The binder covers a surface of the cyanobacterial tRNA-specific adenosine deaminase made up of an exposed strand edge, the loop that follows it, a neighboring helix and a stretch near the N-terminus. Hydrophobic side chains line the middle of this surface, and charged ones lie around it.

Target sequence: MGRRSGRDRNNIDIDPVLAGLDATAFEQHCRWMQRAIALAARAGDAGEVPVGATVADGEGNWMADGENRKERDRDPTAHAEVVAIRAAARSRGDWRLSDCTLYVTLEPCPMCAGAIVHSRLGLLVYGADDPKTGAIRTVENLPDSAASNHRLSVLGGILEAECREQLQAWFGSKRG

Starting design, a 64-residue minibinder: PGYLTVRDIVKMYARAAERAKRRGDKEKLRKLLDLLKRIKAFITVEEISFMAGDVIKRIEEALQ

Predicted complex (target, then binder):
Amino acid sequence: MGRRSGRDRNNIDIDPVLAGLDATAFEQHCRWMQRAIALAARAGDAGEVPVGATVADGEGNWMADGENRKERDRDPTAHAEVVAIRAAARSRGDWRLSDCTLYVTLEPCPMCAGAIVHSRLGLLVYGADDPKTGAIRTVENLPDSAASNHRLSVLGGILEAECREQLQAWFGSKRG
Amino acid sequence: PGYLTVRDIVKMYARAAERAKRRGDKEKLRKLLDLLKRIKAFITVEEISFMAGDVIKRIEEALQ
């Protein structure tokens, strides 16, 4: 109650992409994450780790989807994020996705964090933290590292419990 | 780079509500109340949902 503050500090006030977040924008992020969750379910049903992703442009229009395809495509790089980024760039006819938002159900690993930075994405939205390989904040912070020359805004925890439960349920069924 | 979680958002609005309460700014409190109720509908982590509910209750008490 009697908190002291030497100055008025707020991370949201410093980041212009996140400074305007209101209830409507929050609800829209959740609706896009619901799409990513459905794509994750498709991957899970197909025998993949259930991770889903979708890309929206700066006007709020859908651009591309992705889901984990490592097993089906025999491709160790076919994570949901990489699949979605490649599809979005192809759809746009340009590798630069600077006005776009990527929604993904699980915090990107180091590979995907690098792909995200290279794509010049404006905003990354993710659901669940990855305590083993998360490269946005949990294990590493690649976008904020010396190797990154692109400013990425990040919103974590959108539909977090739902995303986490989806993964846990899938892994539980594999052990069962 | 700028980074937020849903938890950070709820904490941020809790601080904004305390500032508005101290100033007697009832219009700001009403805007924060509407915002928090709307985002709480999408908060799936139980602890964070409870935090948002607590802020809502404090705002409602301040508006009485």

All structures here are modeled, and every binding outcome is a prediction drawn from them rather than a measurement. Each candidate is made from the template, meaning the best design so far, and compared with it.

## Candidate 1: Y3->V + V6->Y

Y3->V + V6->Y greatly weakens predicted affinity. In the template, Y3 on the binder's short strand hydrogen-bonds to target Y126 and R137. Binder V6, in helix 1, rests against target F26, G157 and I158, while its backbone bonds to G156. The variant cannot be placed reliably on the target, so its contacts are unknown, and either mutation could be responsible.

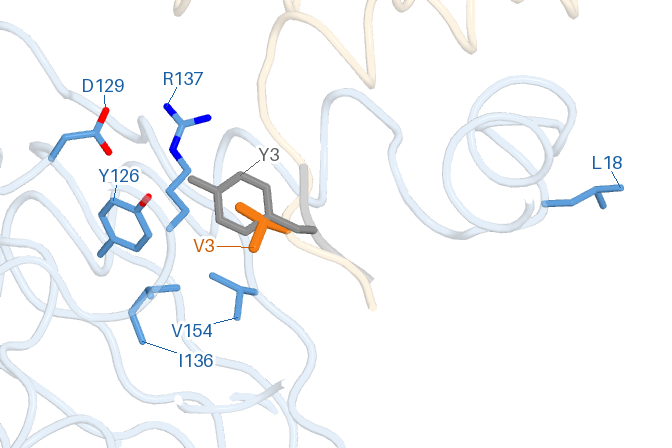
Y3->V, with the old side chain in gray, the new one in orange, and target residues including Y126, I136 and R137 in blue. Each close-up shows one of several predicted models, with close polar atoms joined by dashes; a bond that most other predictions lack is treated as absent in the text.

## Candidate 2: V6->M

The V6->M variant is predicted to bind far less tightly than the template. Again the model finds no dependable binding arrangement, but here a change at position 6 is enough by itself. The space beside target F26 and G157 probably suits compact valine, and a longer side chain may disturb the backbone bond to G156.

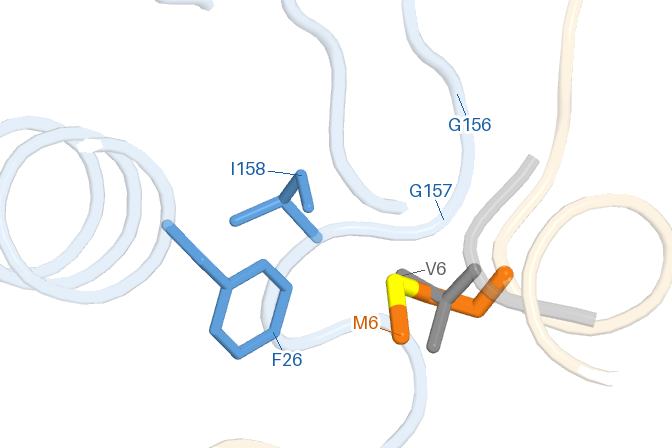
V6->M beside target F26, G156, G157 and I158.

## Candidate 3: T44->K

Predicted binding with T44->K improves. Threonine, in the binder loop after helix 2, touches target L159 and hydrogen-bonds to the backbone of A161. Lysine trades these contacts for a salt bridge with target E162, and binder F42 now reaches L159. A long, positive side chain plausibly suits this acidic edge of the site. The mutation joins the template.

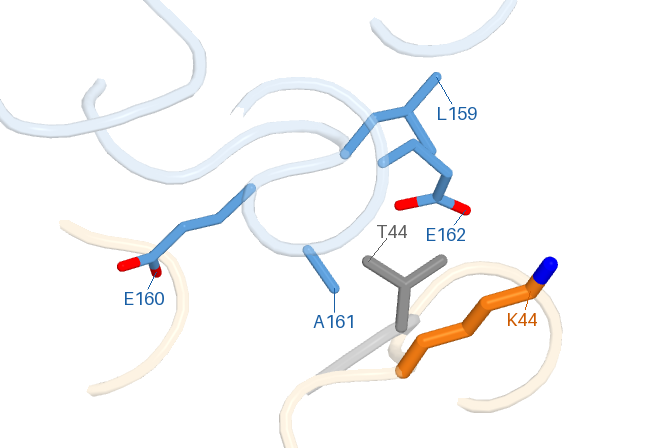
T44->K with target L159, E160, A161 and E162.

## Candidate 4: L4->I + F42->Y

L4->I + F42->Y tightens the binder's modeled hold on the target. On the binder strand, isoleucine keeps the backbone bonds to target V154 and G156 and the contact with L18, and adds L155. In helix 2, tyrosine lies against target E27, C30 and L159 as phenylalanine does, though without F26 in this model. Isoleucine's preference for strands may help, but neither mutation is tested alone. Both are carried forward.

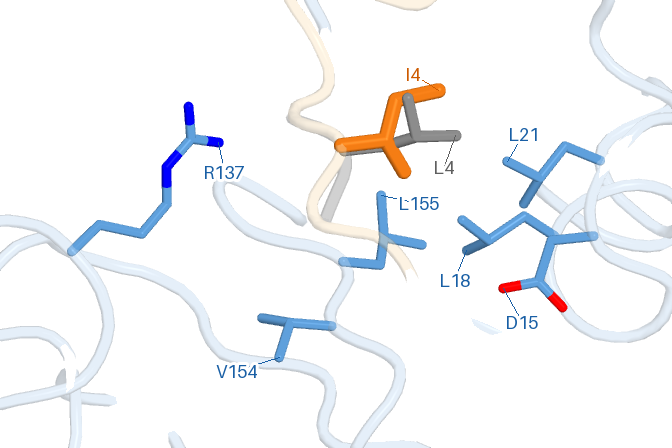
L4->I among target L18, L21, V154 and L155.

## Candidate 5: P1->Y + T5->D

The computed binding outcome for P1->Y + T5->D is a large loss. The binder's terminal proline touches target R151, whereas tyrosine reaches N141, P143, D144, L152 and V154 and bonds to the backbone of I136. On the binder strand, aspartate sits against target G156, which threonine only grazes. These added contacts do not explain the loss, although a charge beside the paired strands could be costly.

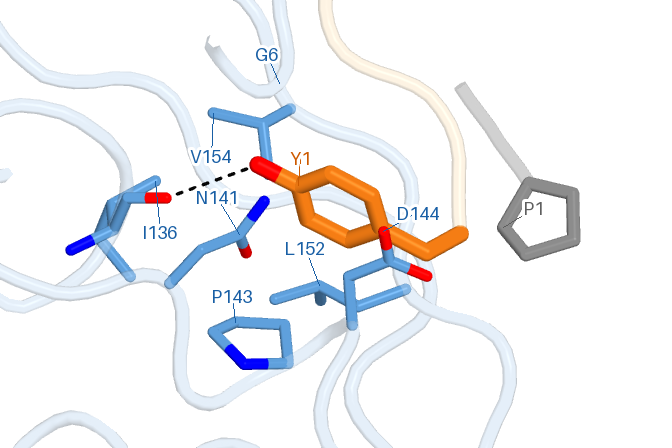
P1->Y near target I136, N141, P143, D144 and L152.

## Candidate 6: K11->W

When K11->W is applied, binding is expected to stay about the same. Lysine in binder helix 1 has no lasting target contact at this stage, and tryptophan only brushes target R9. The large ring apparently finds nowhere to bury itself, and the template keeps lysine.

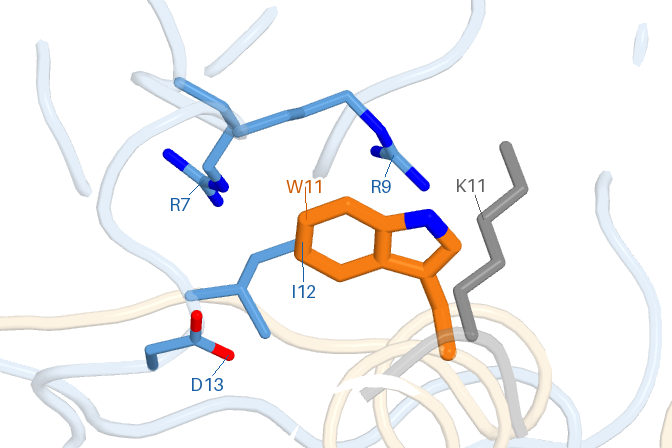
K11->W with target R7, R9, I12 and D13.

## Candidate 7: R38->K

R38->K weakens predicted affinity. From binder helix 2, arginine leans on target A23, hydrogen-bonds to T24 and forms a salt bridge with E27. Lysine retains only the A23 contact. Positive charge alone seems insufficient, probably because arginine's longer reach and forked end let it engage both polar partners. Arginine stays.

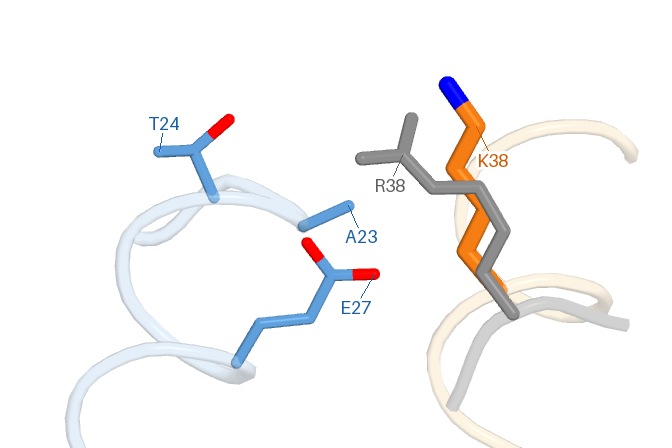
R38->K facing target A23, T24 and E27.

## Candidate 8: L35->N

The L35->N variant is predicted to bind more tightly than the template. Leucine in binder helix 2 touches target D22. Asparagine keeps that contact, adds A23 and hydrogen-bonds to its backbone. A small amide likely suits the exposed backbone at the start of this target helix better than a hydrocarbon does. Binder helix 1 also gains contacts, M12 with target P16 and L21, and Y13 with target V17. This candidate becomes the template.

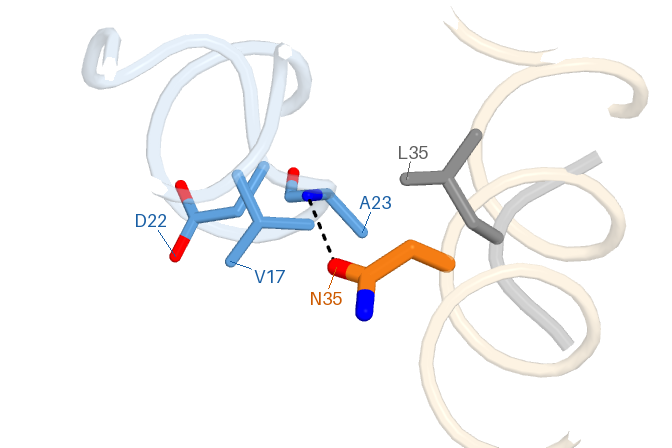
L35->N beside target V17, D22 and A23.

## Candidate 9: Y42->H

Predicted binding with Y42->H holds. Histidine in binder helix 2 meets the same target residues as tyrosine: F26, E27 and C30. The smaller ring appears to cover this patch adequately but offers no advantage, so tyrosine remains.

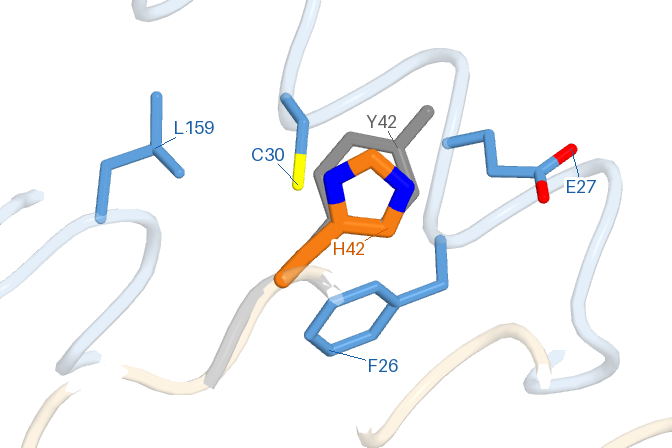
Y42->H with target F26, E27, C30 and L159.

## Candidate 10: P1->G

P1->G leaves the modeled hold on the target about as it was. Proline at the binder's tip rests on target R151, while glycine only skims R151, L152 and S153. That terminal contact seems to contribute little. The template is unchanged.

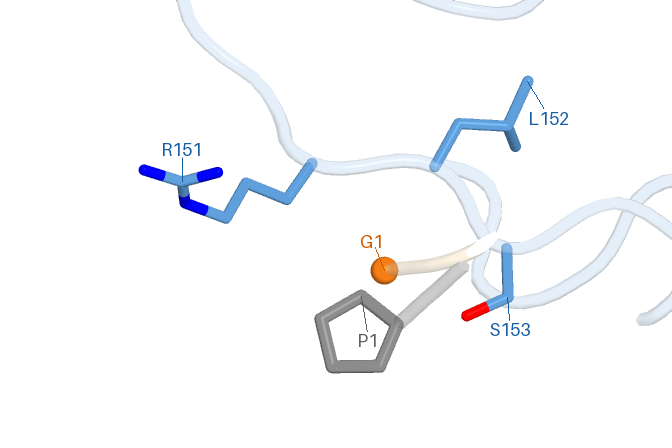
P1->G near target R151, L152 and S153.

## Candidate 11: T5->S

The predicted binding outcome for T5->S is a wash. Both side chains make only glancing contact from the binder strand, near target L155 and G156. Threonine's extra methyl group therefore looks dispensable, but serine is not adopted.

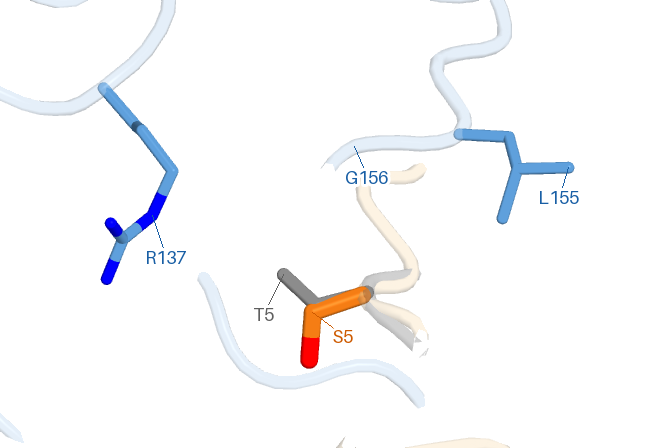
T5->S alongside target R137, L155 and G156.

## Candidate 12: K28->M

With K28->M, binding is expected to remain much the same. Lysine in binder helix 2 forms a salt bridge with target D15, a residue methionine hardly reaches. The bridge may be worth little because water competes for charges at the rim of an interface. The template retains lysine.

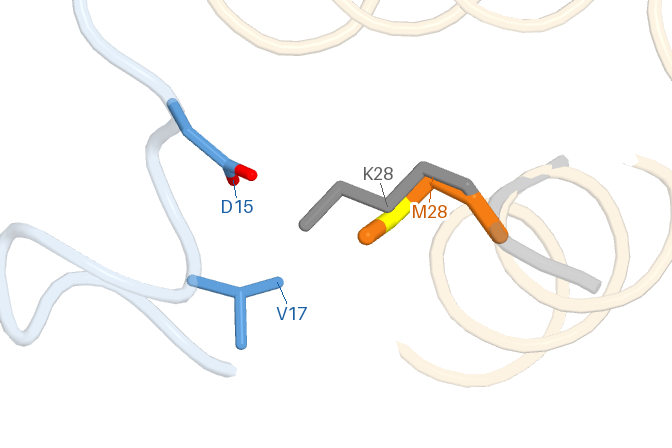
K28->M near target D15 and V17.

## Candidate 13: Y3->Q + M12->I

Y3->Q + M12->I leaves predicted affinity essentially as is. On the binder strand, glutamine gives up tyrosine's hydrogen bonds to target Y126 and R137 and makes others to N141, D144 and the I136 backbone. In helix 1, isoleucine keeps methionine's contacts with target I14 and P16 but loses target I12 and L21. The new bonds may offset the losses, though the two effects cannot be separated. Neither mutation is kept.

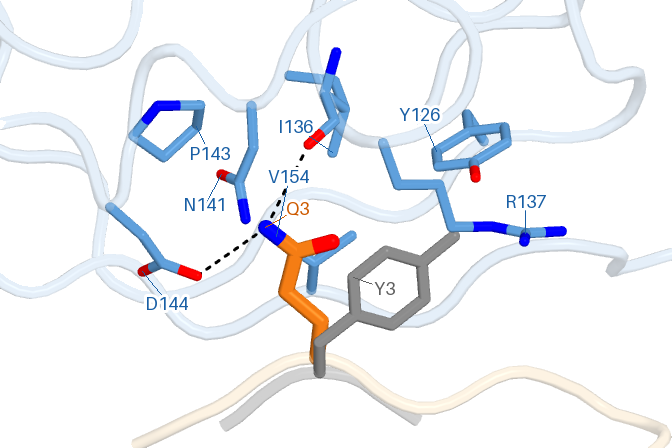
Y3->Q among target Y126, I136, R137, N141 and D144.

## Candidate 14: Y3->F + M12->L

The Y3->F + M12->L variant is predicted to bind about as tightly as the template. Phenylalanine lacks tyrosine's hydrogen bonds but lies against target Y126, I136, R137 and V154, suggesting that the hydroxyl is optional. Leucine covers just target I14 and P16, and the salt bridge to target D13 passes from binder R15 to R19. The template stands.

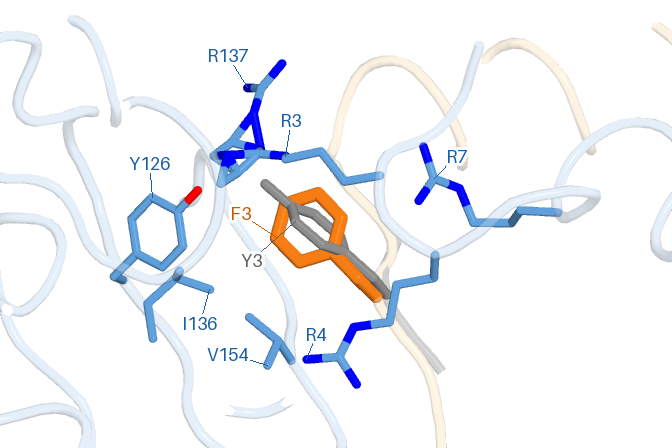
Y3->F with target Y126, I136, R137 and V154.

## Candidate 15: V6->R + K11->L

Predicted binding with V6->R + K11->L worsens sharply. Arginine gains a salt bridge with target E160 and a bond to the G157 backbone, but loses valine's packing against F26 and I158 and its backbone bond to G156. Binder position 11 touches target I12 with either side chain. Given the result for V6->M alone, position 6 is the likelier cause.

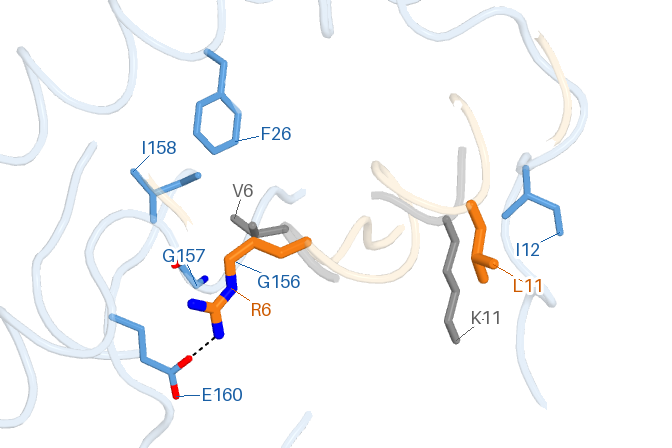
V6->R + K11->L with target I12, F26, G156, I158 and E160.

## Candidate 16: M12->I + Y42->K

M12->I + Y42->K leaves the binder's computed hold roughly as it was. Isoleucine again keeps target I14 and P16, while binder A16 and R19 pick up target P16 and D13, respectively. Lysine loses tyrosine's contact with target E27 but still lies on F26 and C30, presumably through its hydrocarbon stem. Neither mutation is carried forward.

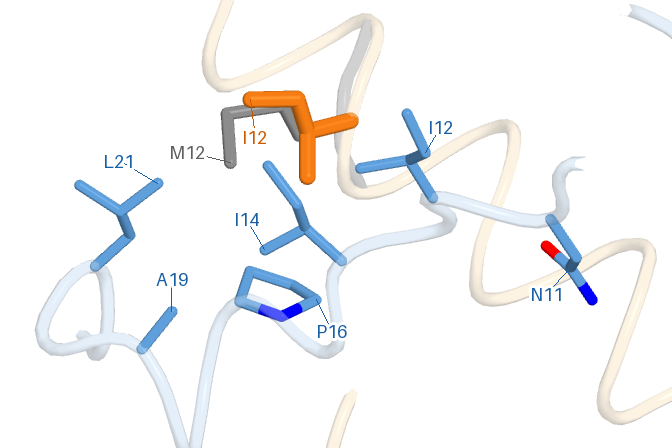
M12->I on the binder, near target I12, I14, P16 and L21.

## Candidate 17: R15->Y

For R15->Y, the predicted binding outcome is neither a gain nor a loss. Tyrosine in binder helix 1 preserves arginine's contact with target I12 but drops the salt bridge to D13. This looks like another expendable charge pair at the rim. The template keeps arginine.

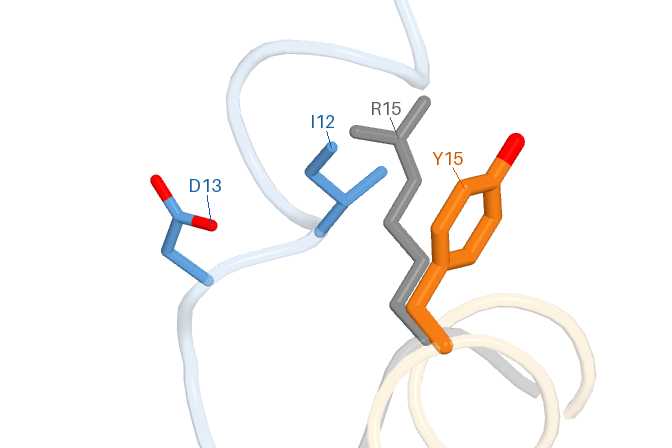
R15->Y beside target I12 and D13.

## Candidate 18: I9->L

When I9->L is applied, binding is expected to persist at about the same strength. Either side chain reaches from binder helix 1 to target L21 and F26, so this hydrophobic patch seems to accept a change in branching. Isoleucine stays.

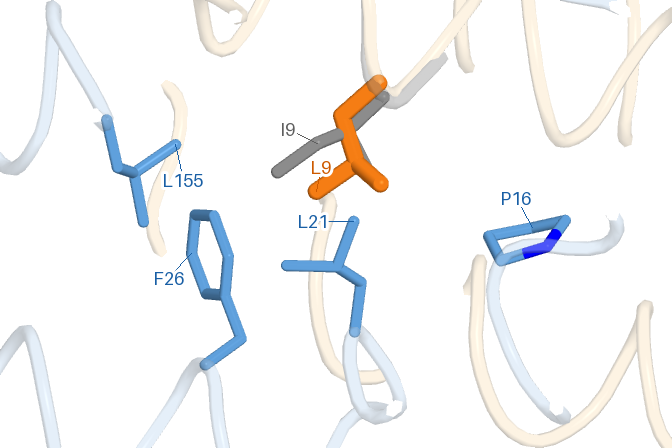
I9->L among target P16, L21, F26 and L155.

## Candidate 19: K31->I

K31->I makes little difference to predicted affinity. Lysine in binder helix 2 lies against target V17, which the shorter isoleucine scarcely meets. Added hydrophobicity probably brings nothing without the reach to use it, and the mutation is not kept.

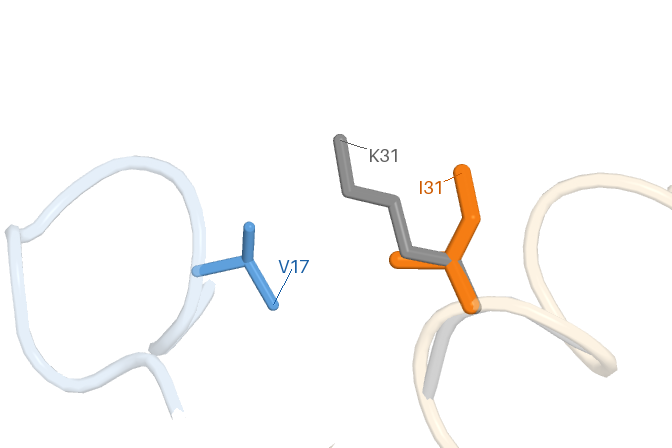
K31->I near target V17.

## The final design and the target's preferences

The best design is candidate 8, which carries L4->I + L35->N + F42->Y + T44->K and is predicted to bind far better than the start, with a confidently modeled interface.

Final sequence: PGYITVRDIVKMYARAAERAKRRGDKEKLRKLLDNLKRIKAYIKVEEISFMAGDVIKRIEEALQ

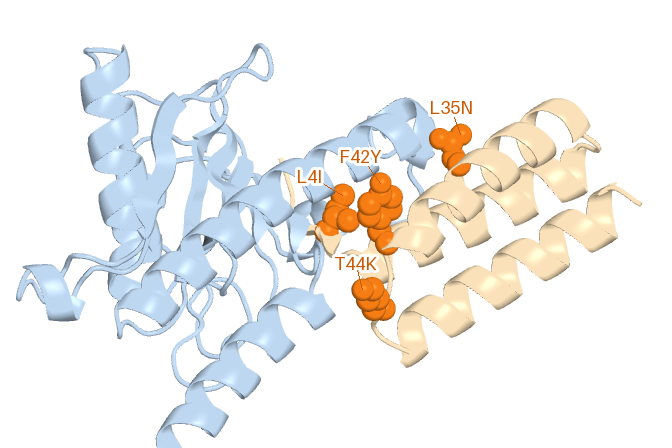
The final complex, with the target in pale blue, the binder in pale orange and side chains that differ from the start as orange spheres.

The predictions favor a binder whose backbone pairs with target V154 and G156 through positions 2, 4 and 6. Position 6 does best with compact valine against target F26 and I158. Nearby, binder position 9 takes isoleucine or leucine, I39 also covers target F26, and position 12 accepts methionine or, in paired mutations, isoleucine or leucine. Isoleucine at 4 and tyrosine at 42 are favored as a pair, although 42 tolerates other side chains that cover target F26 and C30. Position 3 appears to accept an aromatic ring or a glutamine that finds its own hydrogen bonds.

Around this core, the predictions favor asparagine at binder position 35 for the backbone of target A23, arginine at 38 for target T24 and E27, and lysine at 44 for target E162. The single mutations at binder positions 11, 15, 28 and 31 change little. The changes to avoid are a larger side chain at 6, lysine at 38, and the combination of tyrosine at 1 with aspartate at 5.